# Side-chain changes in a minibinder against a phage head-tail adapter protein

The target was a phage head-tail adapter protein from Eubacteriales, possibly a single domain of it. Its site comprised a helix bearing lysines and aliphatic residues, neighbouring strands of mixed polarity, and adjoining loops.

Target sequence: MIANKIKPKIVKAINKLPTKAIIKRNSVNEFGEPEGEVVICEVTGLFHEGNNQVTSISMDKGEVKRNKQQFLMVVYDDETMKIKENDIAYIDNDKFEIKDLGNQNRMNVYLDLNLKLVK

The binder had 66 residues and met the site with two helices.

Starting sequence: GLIQAMEDIISDFEQLKNYGEYLVREYEARGLDPGFVRVFKTLVRFSKMFIADFKERVRRQRRANN

Here is the predicted structure of the unmutated complex.
Amino acid sequence: MIANKIKPKIVKAINKLPTKAIIKRNSVNEFGEPEGEVVICEVTGLFHEGNNQVTSISMDKGEVKRNKQQFLMVVYDDETMKIKENDIAYIDNDKFEIKDLGNQNRMNVYLDLNLKLVK
Amino acid sequence: GLIQAMEDIISDFEQLKNYGEYLVREYEARGLDPGFVRVFKTLVRFSKMFIADFKERVRRQRRANN
Repeated sequence: MIANKIKPKIVKAINKLPTKAIIKRNSVNEFGEPEGEVVICEVTGLFHEGNNQVTSISMDKGEVKRNKQQFLMVVYDDETMKIKENDIAYIDNDKFEIKDLGNQNRMNVYLDLNLKLVK
Repeated sequence: GLIQAMEDIISDFEQLKNYGEYLVREYEARGLDPGFVRVFKTLVRFSKMFIADFKERVRRQRRANN
């Protein structure tokens, strides 16, 4: 099976440069009011960035901003299957919103979580 | 060190890319399921993204070390 060929190489890559993340989800009460965050899972993945490209020009200051997309690749398993879009990934002192799960063609081998830094 | 770890990751994804390219060729040549061909092409594209990302990171790290 193709999964048997892919997953070990994904695990090998993660173990070369592991990044730990805690995945949390905003909780709401029965009235729809924020109630805090619930831990969904703790994962180790391979952090990587997209291509170096200029994606926009800021009109505020006339400066050119480079917008790299940031990703965390994780193995798909019983824990990471719980992750949903808009969950929050805490990596070191940084907080990221998960914009896309990146489950390529629903292979269920890995997720390539698209991260957006939250200030 | 860090550069060697990144080069090892590049090599791993080059192997995945080559495997995906092989599968695309084999399935297309045999007229096999187009749905699987799309999956293999996605694997190739994904691998290329990692290769490019980590090659750029290696270049940056080498400049920083000099």

Each design was made from the template, the best sequence up to that point, and compared with it. All structures and binding effects were computed, so however plausible, they remain unmeasured predictions. Residues belong to the binder unless assigned to the target.

## A5P+F13Y

A5P+F13Y was predicted to be deleterious and was not kept. In helix 1, A5 had grazed target K16, while F13 lay against target I10, A13 and M73. The variant could not be placed reliably. Proline may have disrupted the helix, or the tyrosine hydroxyl may have suited the nonpolar patch poorly.

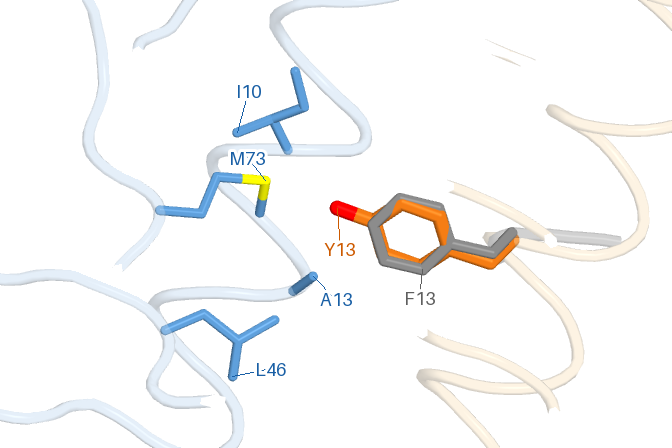
F13Y beside target I10, A13, L46 and M73, with the old side chain gray, the new one orange and target residues blue. Each close-up shows one of several predicted models, with close polar atoms joined by dashes; the description keeps to bonds found in a majority of the models.

## L43I

L43I was predicted to be neutral, and the template was retained. Both isomers touched target I6 from helix 2, and isoleucine also reached target M107. Losses elsewhere, including the contact of F13 with target M73, may have offset this gain.

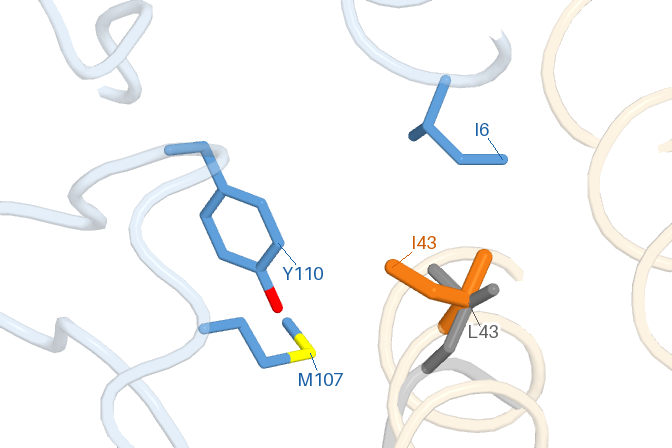
L43I with target I6, M107 and Y110.

## D8T

D8T was expected to leave affinity about the same and was not adopted. Threonine still rested against target K16 but could not form aspartate's salt bridge, suggesting that this charge pair contributed little.

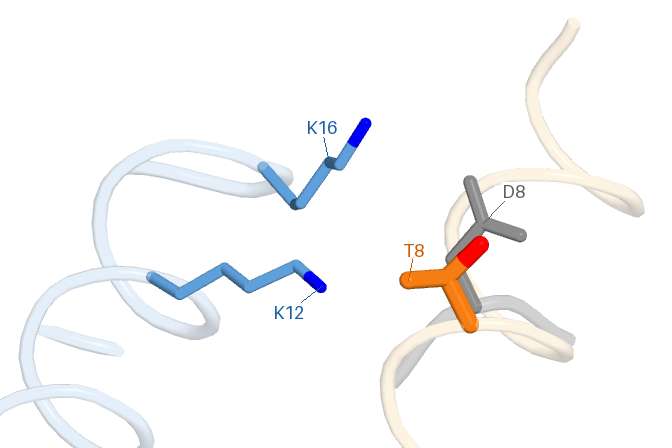
D8T near target K12 and K16.

## Q15Y+R57Q

The predicted effect of Q15Y+R57Q was neutral, so the template stood. Tyrosine replaced a hydrogen bond to target K9 with packing, and D12 gained a salt bridge to that lysine. Q57 lost arginine's hydrogen bond to the backbone of target F47 and only brushed target H48 and E49. Gains and losses may have cancelled.

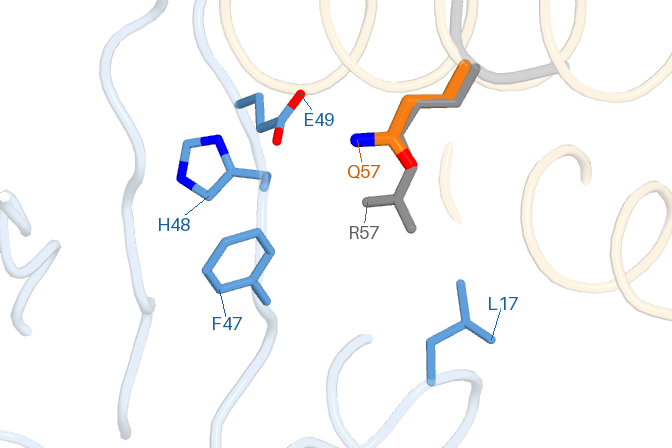
R57Q with target L17, F47, H48 and E49.

## F50Y

F50Y was predicted neither to improve nor to impair binding and was set aside. The ring stayed against target L46, H48 and M73, and the hydroxyl added hydrogen bonds to target H48 and D112. These may only have repaid the cost of removing polar groups from water.

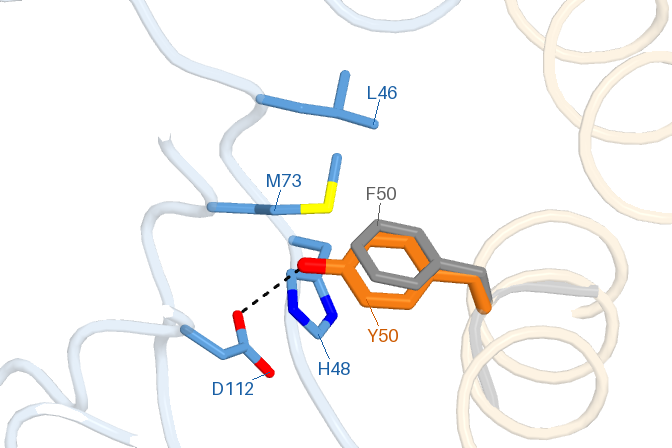
F50Y among target L46, H48, M73 and D112.

## D53L

D53L was expected to reduce affinity and was discarded. Aspartate had hydrogen-bonded to target H48 and contacted target E49, whereas the leucine variant had no dependable binding mode. This part of the strand probably preferred a polar partner.

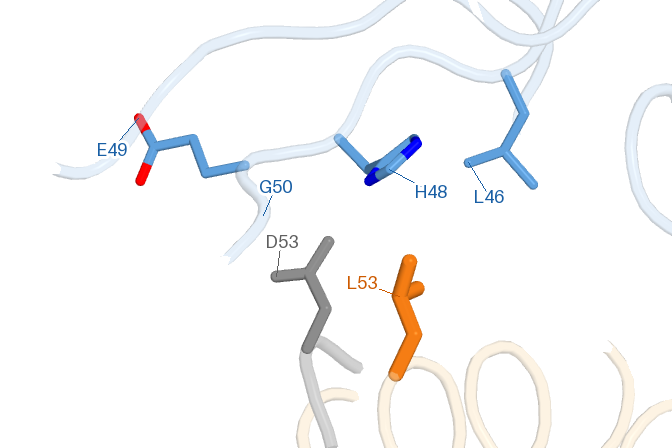
D53L beside target L46, H48, E49 and G50.

## F36L+F50I

With F36L+F50I, the design was expected to be a much stronger binder and became the template. Neither residue at position 36 touched the target consistently. F50 had contacted target L46, H48 and M73, of which I50 kept only H48 in this model, so the contacts did not explain the gain. Smaller side chains may have let helix 2 settle better, but neither change was tested alone.

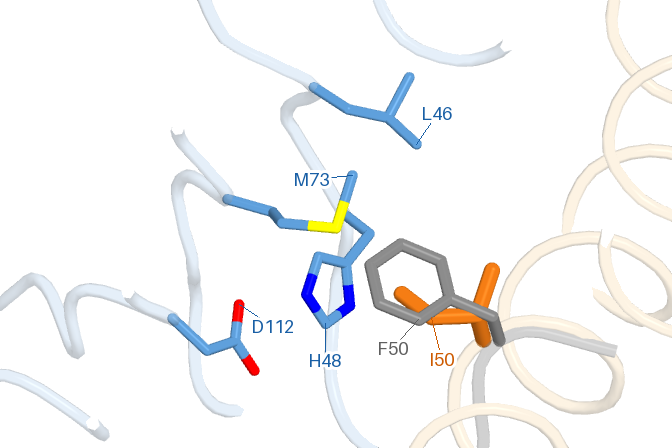
F50I among target L46, H48, M73 and D112.

## L43A+R57Y

L43A+R57Y was predicted to impair binding and was dropped. A43 retained contact with target I6 and added target I2. Y57 lay against target H48 and E49, with the backbone hydrogen bond moving from target F47 to E49. Meanwhile, I9 lost target L46, and F13 lost target A13 and M73, suggesting that helix 1 was less well seated.

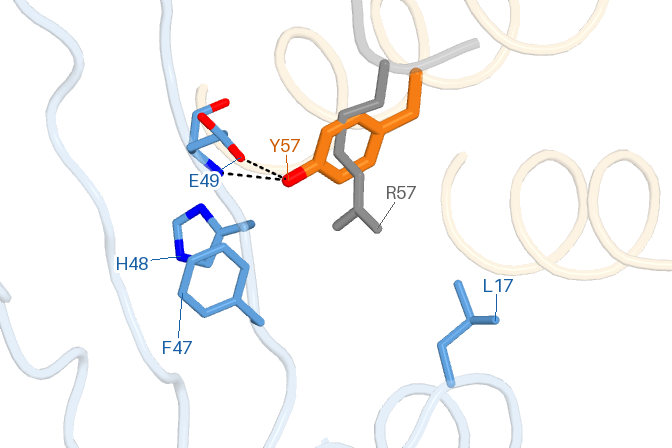
R57Y with target L17, F47, H48 and E49.

## I9F

I9F was predicted to be strongly deleterious, leaving the template unchanged. Isoleucine had fitted against target K16, L17 and L46, where the target's helix ended beside a strand. No reliable complex emerged with phenylalanine, whose rigid ring was probably too bulky for this junction.

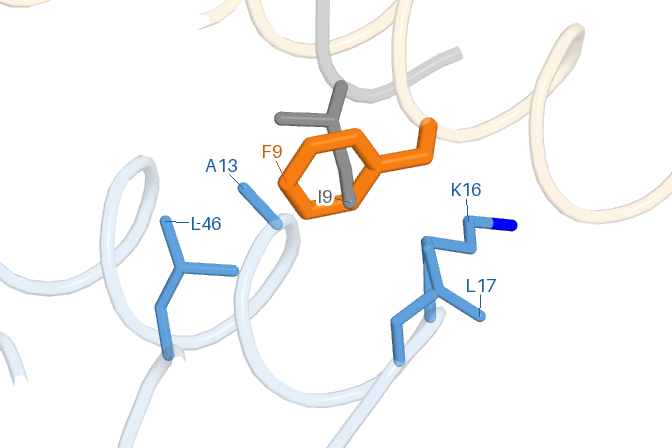
I9F beside target A13, K16, L17 and L46.

## T42V+F46I

T42V+F46I was expected to enhance affinity greatly, and both changes were carried forward. T42 had touched target Q104 and M107 and hydrogen-bonded to target N105, whereas V42 only skimmed target G102 and Y110. I46 kept the ring's contacts with target Y110 and D112 but gave up target M73.

In helix 1, F13, Q15 and Y19 gained packing against target L46, K9 and I6, respectively. A slimmer helix 2 may thus have allowed a closer overall fit, although the contributions of the two changes were not separated.

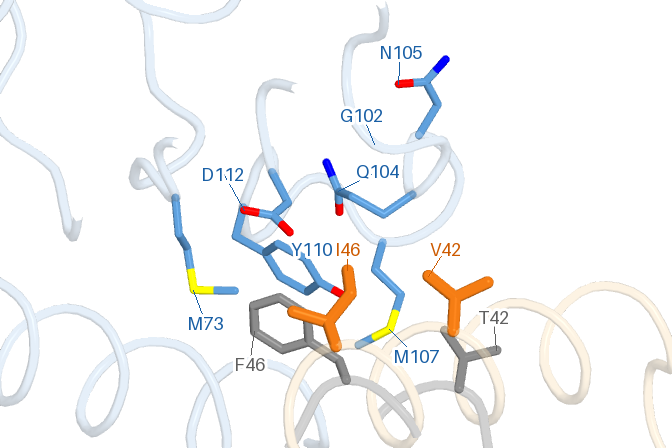
T42V+F46I with target M73, G102, Q104, N105, M107, Y110 and D112.

## D53N

D53N was predicted to be neutral and was not taken up. Asparagine preserved the packing against target H48 and E49 and the hydrogen bond to the latter's backbone. It also removed a negative charge near target E49, and E56 gained a salt bridge to target K68. Hydrogen bonding therefore seemed to matter more than charge at position 53.

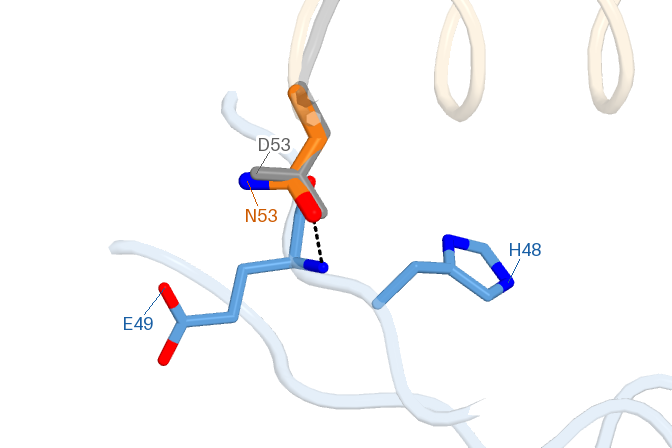
D53N beside target H48 and E49.

## D33S+D53V

The D33S+D53V design was expected to be a much weaker binder and was rejected. In the binder's loop, serine lost the salt bridge to target R106. V53 touched target L46 and H48 but lacked the hydrogen bond to the backbone of target E49. The binder shifted, separating L2 from target L17 and D8 from target K16. This fitted a polar preference at position 53, though D33S may have contributed.

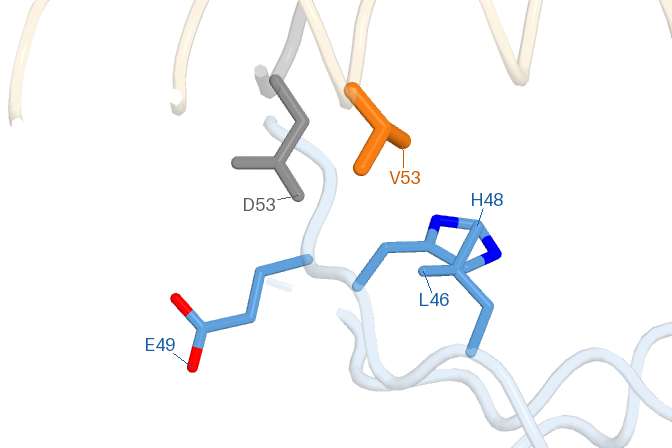
D53V with target L46, H48 and E49.

## I9F+L16A

I9F+L16A was predicted to impair binding severely and was not retained. I9 had contacted target A13, K16, L17 and L46, and L16 had covered target I6 and K9. As with I9F alone, the variant's placement was uncertain. Crowding at position 9 could have sufficed, so any cost of shortening L16 remained unresolved.

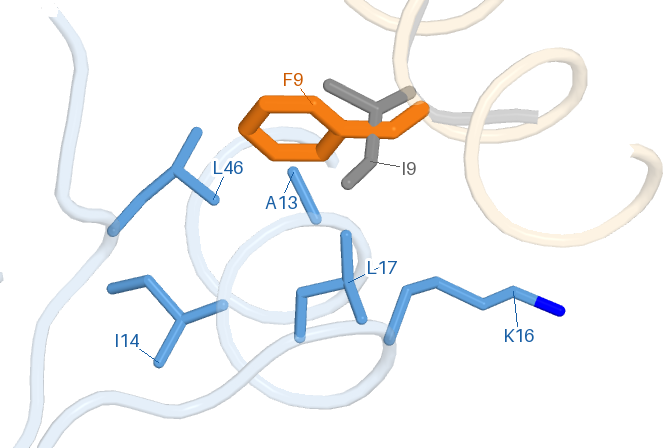
I9F, with the variant laid onto the earlier design's pose, near target A13, I14, K16, L17 and L46.

## Y19Q+F54I

Y19Q+F54I was expected to reduce affinity sharply, and the template was kept. Y19 had lain against target K5 and I6, while glutamine scarcely reached target K9. F54 had contacted target L17 and L46, while isoleucine found no lasting partner. Both rings probably spanned gaps that the smaller residues could not, though either loss might have dominated.

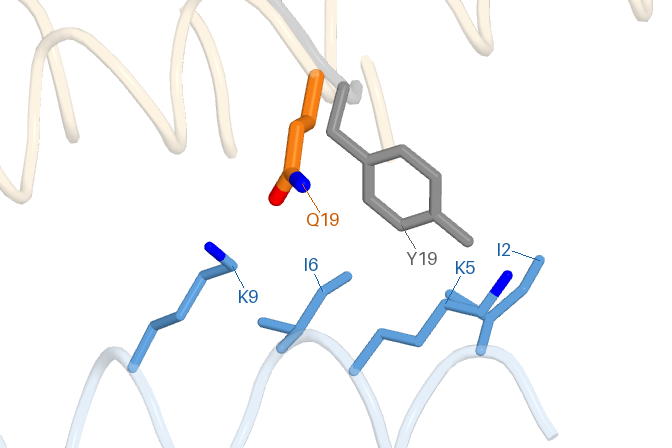
Y19Q near target I2, K5, I6 and K9.

## L36M+I50V

Little change in affinity was expected from L36M+I50V, which was not adopted. Methionine packed against target R106 and M107, which leucine had only grazed. In this template I50 reached target L46, H48 and M73, but the shorter valine kept only H48. The two effects may have balanced.

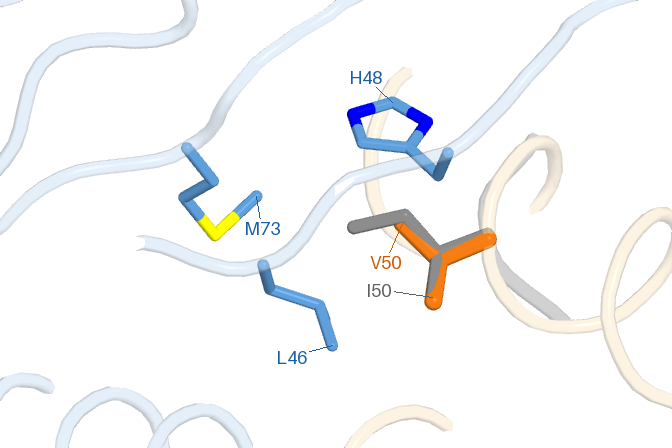
I50V beside target L46, H48 and M73.

## D12I

D12I was predicted to be beneficial and entered the template. Aspartate had formed a salt bridge with target K12, whereas isoleucine lay across target K9, K12 and A13. A5 also gained contact with target K16, although Q15 lost its packing against target K9. The hydrocarbon stems of the lysines probably offered a nonpolar surface worth more than the charge pair.

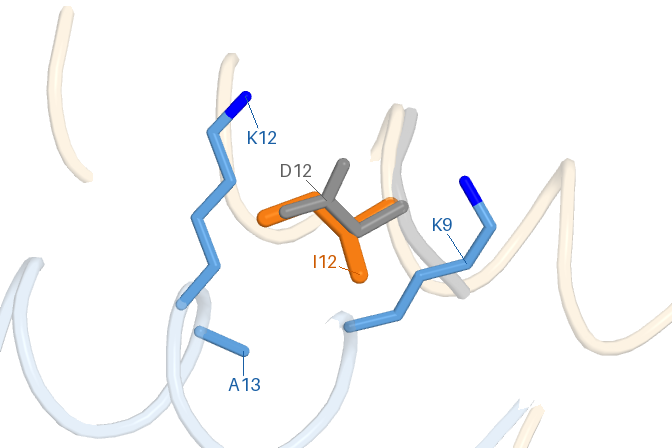
D12I with target K9, K12 and A13.

## D8Y+I12Q

For D8Y+I12Q the prediction was neutral, and neither change was kept. Y8 gave up the salt bridge to target K16 but lay along target K12 and K16. Q12 made only glancing contact with isoleucine's partners, target K9, K12 and A13. Packing by the ring may have compensated for that lost at position 12.

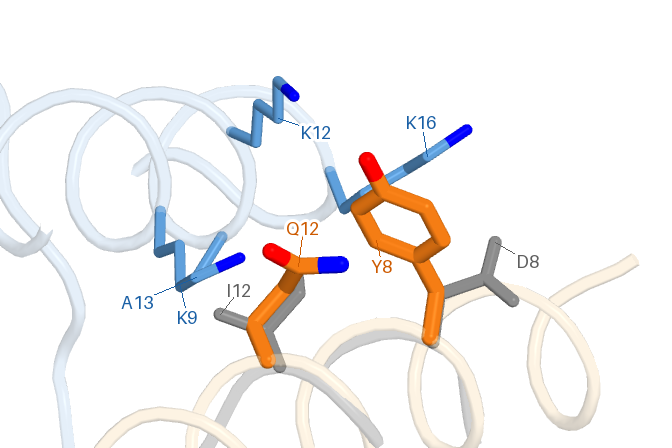
D8Y+I12Q near target K9, K12, A13 and K16.

## D12I+F36L+T42V+F46I+F50I

The highest-ranked design carried D12I+F36L+T42V+F46I+F50I. It was expected to be a much stronger binder than the starting sequence, and its interface was modelled with confidence.

Final sequence: GLIQAMEDIISIFEQLKNYGEYLVREYEARGLDPGLVRVFKVLVRISKMIIADFKERVRRQRRANN

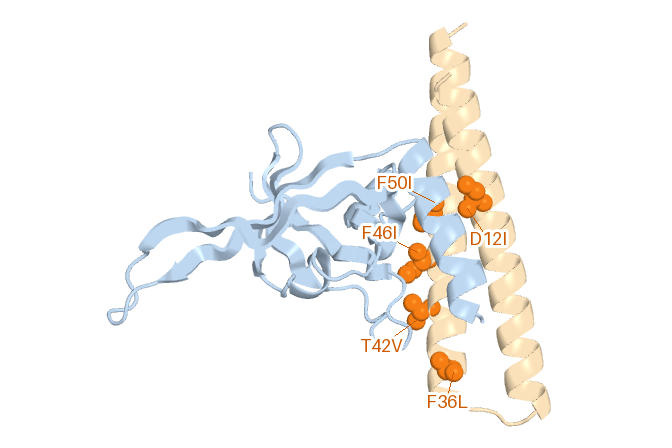
The whole final complex, with the target pale blue, the binder pale orange and side chains differing from the start as orange spheres.

## What the predictions favored

Along the target's helix, the predictions favored a largely nonpolar face formed by I9, I12, F13, L16 and Y19, even beside the lysines. Position 8 tolerated losing its salt bridge. Against the strands, they favored isoleucine at position 46, on target Y110 and D112, and at position 50, on target L46, H48 and M73, although these arrived together with V42 and L36, respectively. Position 53 suited aspartate or asparagine, able to hydrogen-bond near target H48 and E49.

The predictions argued against phenylalanine at position 9 and aliphatic residues at position 53. On the evidence of paired changes only, they also disfavored A5P+F13Y, L43A+R57Y and removing the rings of Y19 and F54. Overall, they favored compact aliphatic side chains in the middle of helix 2, aromatic residues at positions 13, 19 and 54, and a polar side chain at position 53.